A nanobody against a Pseudomonas YbjN domain-containing protein

Our starting design was a nanobody of 124 residues, modelled against a YbjN domain-containing protein from Pseudomonas. Every structure and every effect on binding here was computed, not measured.

The target: MSIKKKKFRSLLASLNYDIDEVEDGVIYFKSENFIYRLIFEGGNNGFVGFGFSVAIDEVDNNVGQQEVERYINSTYKIMKCFYDDAGLVLSCEGFAINDEEFIRLAKFSVASMSYAYAELCEKFPSAV

The starting nanobody: QVQLVESGGGLVQAGGSLTLSCVASGRTSSVAVMGWFRQAPGKEREFVAAILWSAGITNYADSVKGRFTISRDDAKNTVYLQMNSLKPEETAVYYCAAIRVWRLPTSDVGINYWGQGTQVTVSS

Computed backbone of the complex, before any changes:
Amino acid sequence: MSIKKKKFRSLLASLNYDIDEVEDGVIYFKSENFIYRLIFEGGNNGFVGFGFSVAIDEVDNNVGQQEVERYINSTYKIMKCFYDDAGLVLSCEGFAINDEEFIRLAKFSVASMSYAYAELCEKFPSAV
Amino acid sequence: QVQLVESGGGLVQAGGSLTLSCVASGRTSSVAVMGWFRQAPGKEREFVAAILWSAGITNYADSVKGRFTISRDDAKNTVYLQMNSLKPEETAVYYCAAIRVWRLPTSDVGINYWGQGTQVTVSS
């Protein structure tokens, strides 16, 4: 396990997230029974991404899916929303060059993606 | 739509083992998490185990930790529940469940797809 992976694991654990690790460069963790992913690069730029996904049976860029993308991308800070081949992706990305910045970004990302998902279920139920 | 078909249920002696299977078919690309629930006579349906398909992350009910194992076979679109050291109180109908969201359930709320169930009977 790399030094960076060990550090991120420890920081996520300090937030009481349940850690599960499956792949290099990716840490999966649980908060309130939702599964999130932390993606980090091997470089020293401090860039990290937090992700959340919903599997969608058919991704065809219909009006509902376009409305979801536009709504999230124009309404939320630091978050992007897109559909890939497997479904809906929410992603919060940023720089975190020390532990305090990482913790702040992690907490913001998890809260924002959780809130966004709940909002999408209410406002765009056919697209999520 | 996704169809879930369970198999492998039956009668087993207390302390014995049994493996349940659940095959997913249809639009399986819309499945993120698969899992198992059970319902004993006169009781509410309760969570047993779940697995995130893409990464193999699992969760178990406290009552089955260390005795039950959930696993997957990507090629067959199949999830398995290996049940060891079975107790009579684990007699129930076991249901396969699937969810589109990256969420490991703790209750039967928010489940997108259900199987028809398979009976497991653990005799004393």

Numbering runs sequentially along each chain, without an antibody scheme. The nanobody laid CDR3 along the target's strands, its R100, W102 and L104 making backbone hydrogen bonds to target A55, I35, S53 and N33. Its V101 sat among target F34, F52, V54 and Y117, while its R103 rested on F34. From CDR2, L52 touched target I35, and A55 and I57 met target Y28. From CDR1, R27 and S30 leaned on target D57.

Mutant 1. R100G, in CDR3, was predicted to be highly beneficial for binding. The arginine had rested against target A55 and hydrogen-bonded to the backbone of target V128. Glycine gave up both, keeping only the backbone bond to A55. Lost contacts hardly explain a gain, but perhaps removing the side chain let the loop settle more comfortably. This became the best design so far.

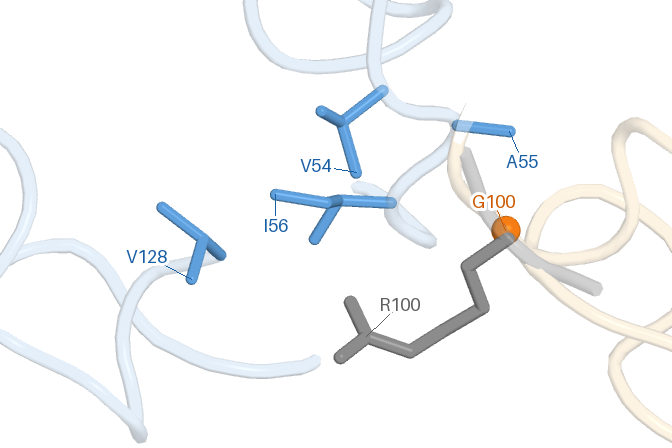
R100G beside target V54, A55, I56 and V128, with the old side chain gray, the new one orange and target residues blue. Throughout, dashed lines are the polar contacts of just the one model drawn; some don't hold up in repeat predictions, and the text doesn't count them.

Mutant 2. Introducing V101S sharply lowered the predicted affinity. The valine had nestled among target F34, F52, V54 and Y117, and with serine the model could not place the nanobody reliably. A small polar group probably serves this greasy, aromatic pocket poorly.

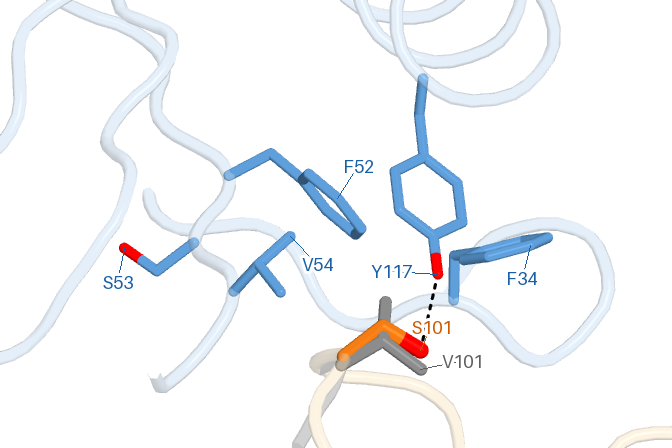
V101S among target F34, F52, V54 and Y117.

Mutant 3. The W102F variant was dropped, as it was computed to bind far worse. Tryptophan had spanned target Y28, I35, R37 and S53, with backbone bonds to I35 and S53. Phenylalanine is also aromatic, yet no dependable complex emerged, which suggests that this surface needs the broader indole ring.

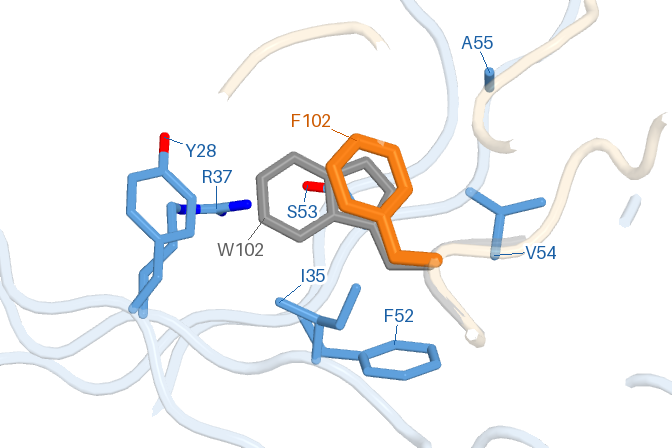
W102F with target Y28, I35, R37 and S53.

Mutant 4. R103M yielded a binder expected to grip about as firmly as the best design so far. Methionine lay against target N33 and F34, just as arginine had, so the positive charge seemed dispensable. With no gain, arginine stayed.

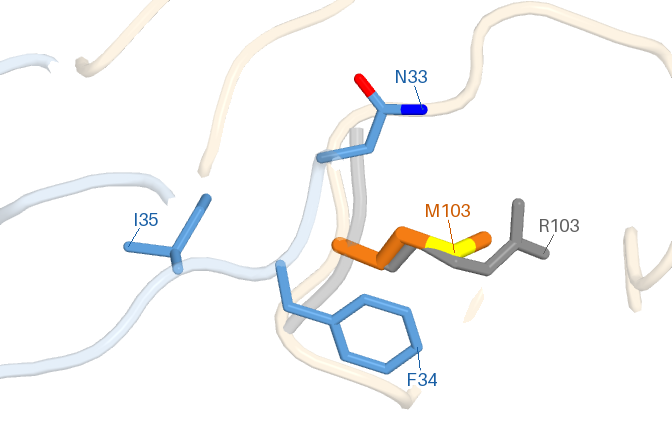
R103M next to target N33, F34 and I35.

Mutant 5. The variant with S29T, L52A and V101I probably bound much less strongly. Binder S29 had hydrogen-bonded to target D57, binder L52 had covered target I35, and V101 had filled the aromatic pocket. The mutant's position was uncertain. Alanine may have uncovered I35, or isoleucine crowded the pocket, but we could not separate the causes.

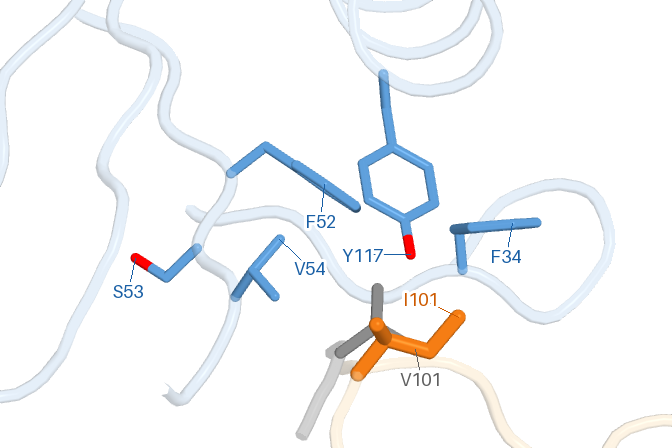
V101I among target F34, F52, V54 and Y117.

Mutant 6. S29N with A32Y, both in CDR1, was likely very detrimental to binding. The serine had bonded to target D57, and the alanine had only grazed target A55. No convincing arrangement remained. Asparagine may have had the wrong reach, or tyrosine too little room.

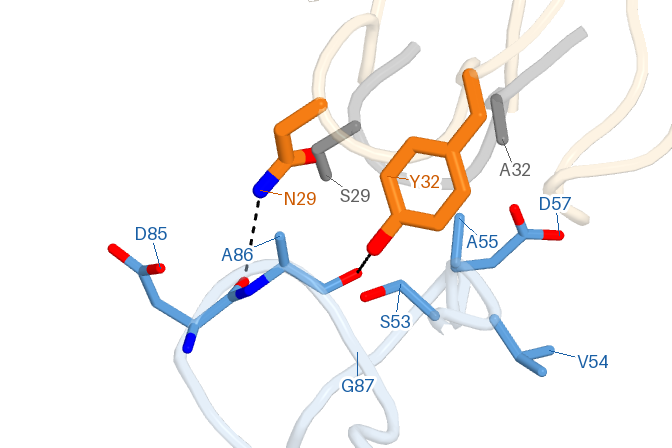
S29N and A32Y near target V54, A55, D57 and A86.

Mutant 7. Introducing R27M, L52I and L104S cut the modelled affinity steeply, and left the docking unresolved. Binder R27 had leaned on target D57, L52 on target I35, and L104 on target K30 and I35. Losing a charge near an aspartate, or nonpolar cover over I35, could each have contributed.

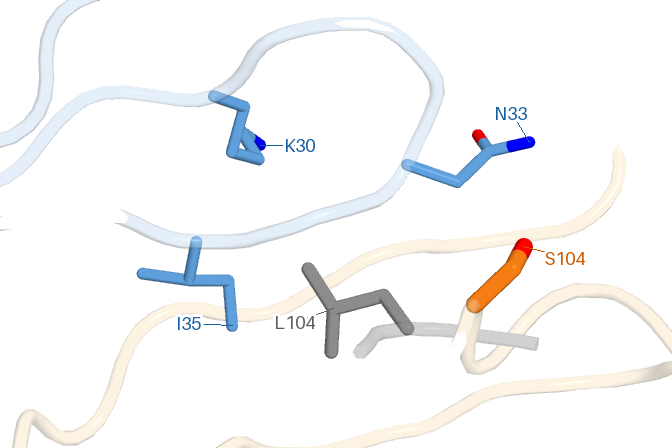
L104S, overlaid on the earlier design's pose, with target K30, N33 and I35.

Mutant 8. The variant with R27L and L104K was discarded, with far weaker predicted binding and no trustworthy placement. Leucine removed the positive charge beside target D57, while lysine put one where the binder had touched target K30 and I35. Either change looked chemically awkward.

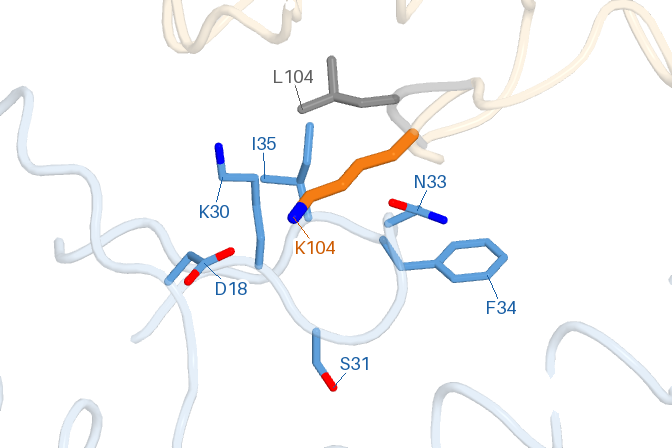
L104K, superimposed on the earlier design's pose, near target K30, N33 and I35.

Mutant 9. S30I, A55V and V101I yielded a binder predicted to grip much less firmly. Binder S30 had sat against target I56 and D57, binder A55 against target Y28, and V101 in its pocket. Each mutation added bulk, but with no settled complex we could not tell which mattered.

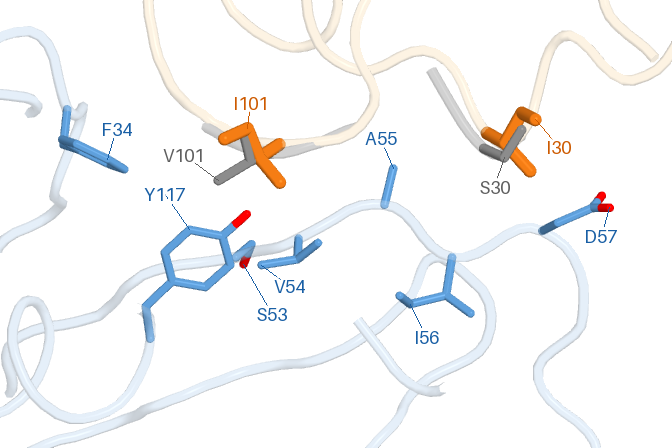
V101I and S30I with target F34, V54, I56, D57 and Y117.

Mutant 10. The variant with S29D and R103D probably bound far less strongly, and the model could not position it with confidence. The first aspartate replaced a hydrogen-bond partner of target D57 with a like charge. The second put a short, charged group where a long chain had lain on target N33 and F34. Both were plausible costs.

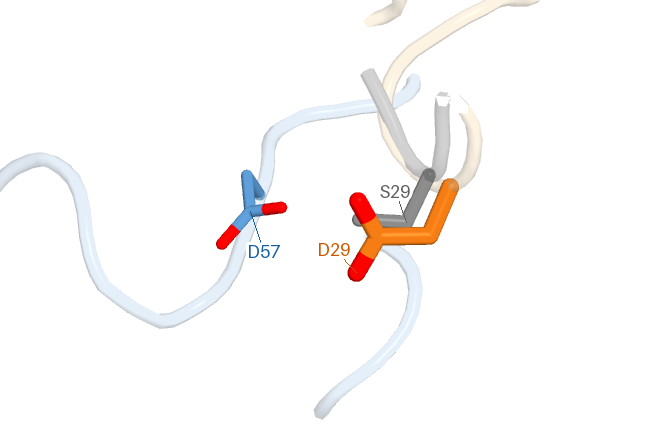
S29D, laid over the earlier design's pose, beside target D57.

Mutant 11. G100V with V101I was expected to be severely detrimental to binding. The glycine's backbone had bonded to target A55, right beside the valine's pocket, and now no clear binding mode appeared. Neighbouring branched side chains, both larger than before, may have crowded this stretch.

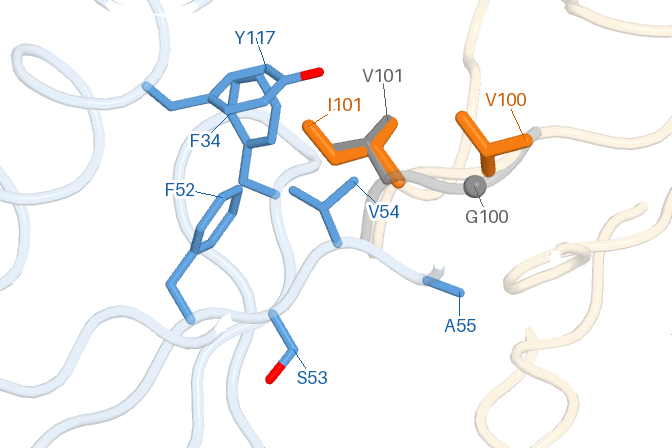
G100V and V101I with target F34, F52, V54, A55 and Y117.

Mutant 12. Introducing R103L greatly lowered the computed affinity. Yet leucine still touched target N33 and F34, so the contacts did not explain the loss. Since arginine and methionine both served here, a long, flexible chain may fit better than a shorter, forked one.

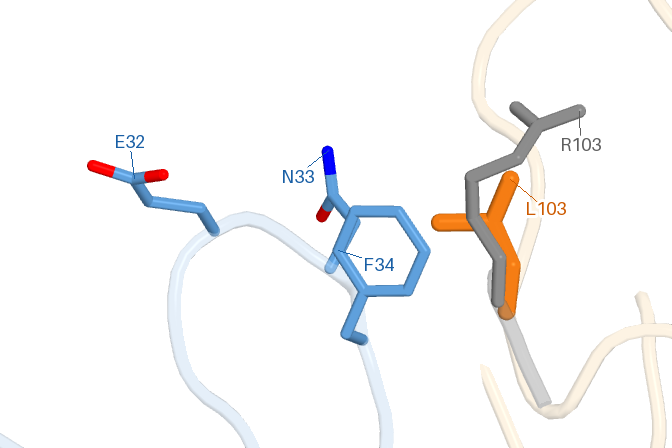
R103L next to target E32, N33 and F34.

Mutant 13. The V31T variant was set aside, being predicted to bind much worse. This CDR1 valine had merely brushed target A55, yet threonine left the complex ill-defined. The interface offered no explanation; possibly the valine supported the nanobody's own loops.

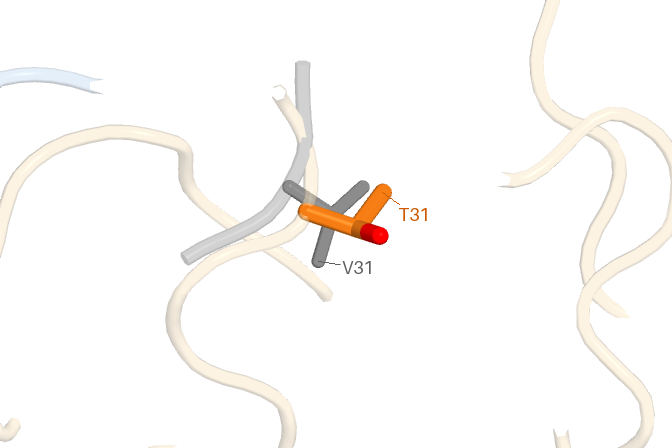
V31T, with no target residue near enough to be drawn.

Mutant 14. S30Y and G100E yielded a binder modelled to grip far less firmly, without a reliable orientation. The serine had adjoined target I56 and D57, and the glycine had bonded to target A55. Both sites gained large side chains, and either might have obstructed a close approach.

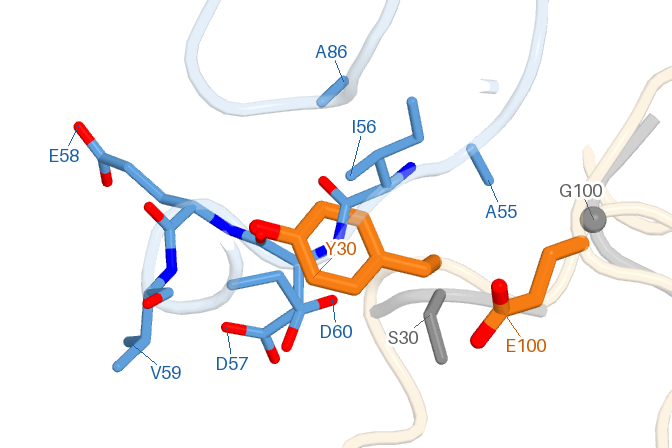
S30Y and G100E, overlaid on the earlier design's pose, near target A55, I56 and D57.

Mutant 15. The variant with S30L and V101I probably bound much more weakly, again with no credible placement. Leucine added bulk by target I56 and D57, and isoleucine enlarged the residue in the aromatic pocket. V101I had now appeared in several large losses, though never alone, so it remained only a suspect.

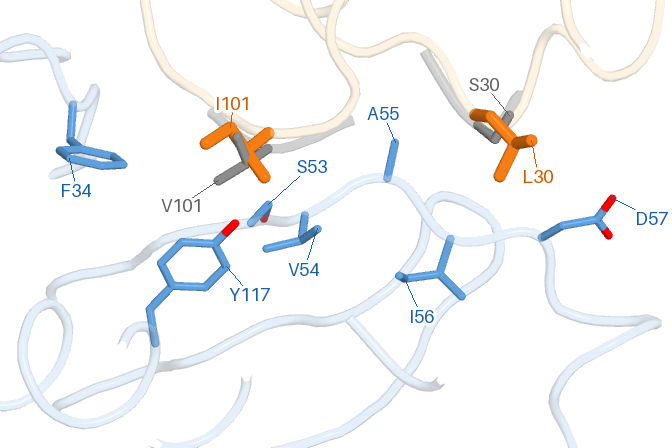
V101I and S30L with target F34, V54, I56, D57 and Y117.

Mutant 16. R103M with L104F was likely to be strongly beneficial for binding. Methionine kept the contacts with target N33 and F34. Phenylalanine, like leucine, covered target K30 and I35 and kept the backbone bond to N33, while binder W102 gained contact with target F52. Because R103M alone had been neutral, the gain pointed to L104F, whose ring may cover I35 and the lysine's hydrocarbon stem more fully. Both mutations were carried forward.

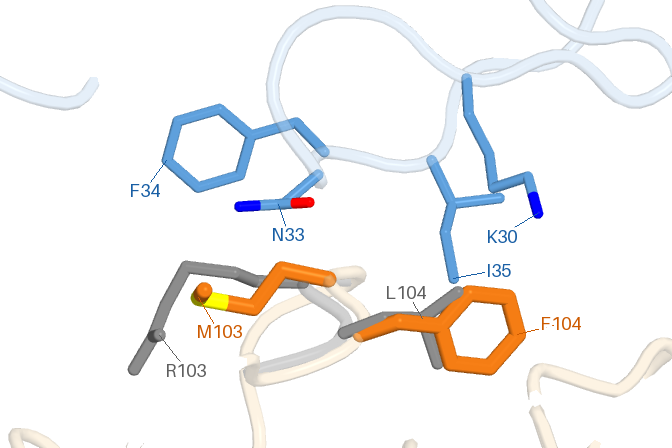
R103M and L104F with target K30, N33, F34 and I35.

Mutant 17. Introducing S29T, W53V and A55V raised the predicted affinity, though less dramatically. Threonine preserved the hydrogen bond to target D57, and binder position 53 made no lasting target contact before or after. Binder V55 kept target Y28 and also reached target V22. That added nonpolar contact was a plausible reason, but no mutation was isolated. All three were kept, so S29T and A55V were tolerable here despite their part in earlier losses.

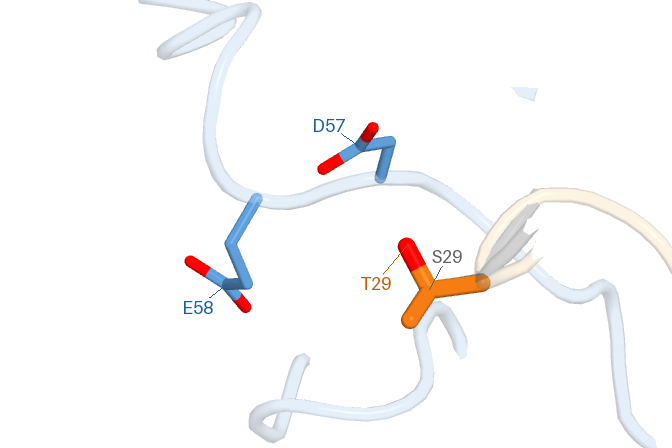
S29T beside target D57 and E58.

That mutant was the best design overall, carrying S29T, W53V, A55V, R100G, R103M and L104F. It was predicted to bind far better than the start, with a confidently modelled interface.

The final nanobody: QVQLVESGGGLVQAGGSLTLSCVASGRTTSVAVMGWFRQAPGKEREFVAAILVSVGITNYADSVKGRFTISRDDAKNTVYLQMNSLKPEETAVYYCAAIGVWMFPTSDVGINYWGQGTQVTVSS

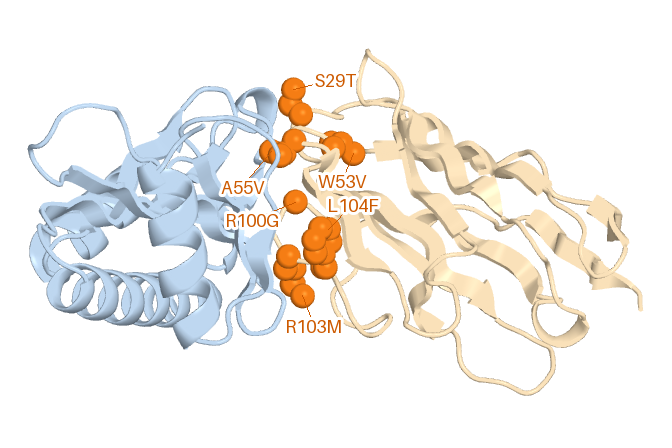
The final complex, with the target pale blue, the binder pale orange and side chains that differ from the start as orange spheres.

So what did this target want? The predictions favored a CDR3 whose backbone bonded to target N33, I35, S53 and A55. Along it, they favored glycine at binder position 100, valine at 101 against target F34, F52 and Y117, and tryptophan at 102 across target Y28, I35 and R37. Position 103 suited a long, flexible chain, and 104 an aromatic ring over target K30 and I35.

Around that core, the favored design placed nonpolar CDR2 residues, L52, V55 and I57, on target I35, V22 and Y28. In CDR1 it had a small hydroxyl residue at 29 for target D57, and R27 in a salt bridge with target D60.

The predictions argued most directly against serine at binder position 101, phenylalanine at 102, leucine at 103 and threonine at 31. Isoleucine at 101, bulk at 30 or 32, aspartate at 29, replacement of R27, and serine or lysine at 104 were also disfavored, but only in combination with other mutations.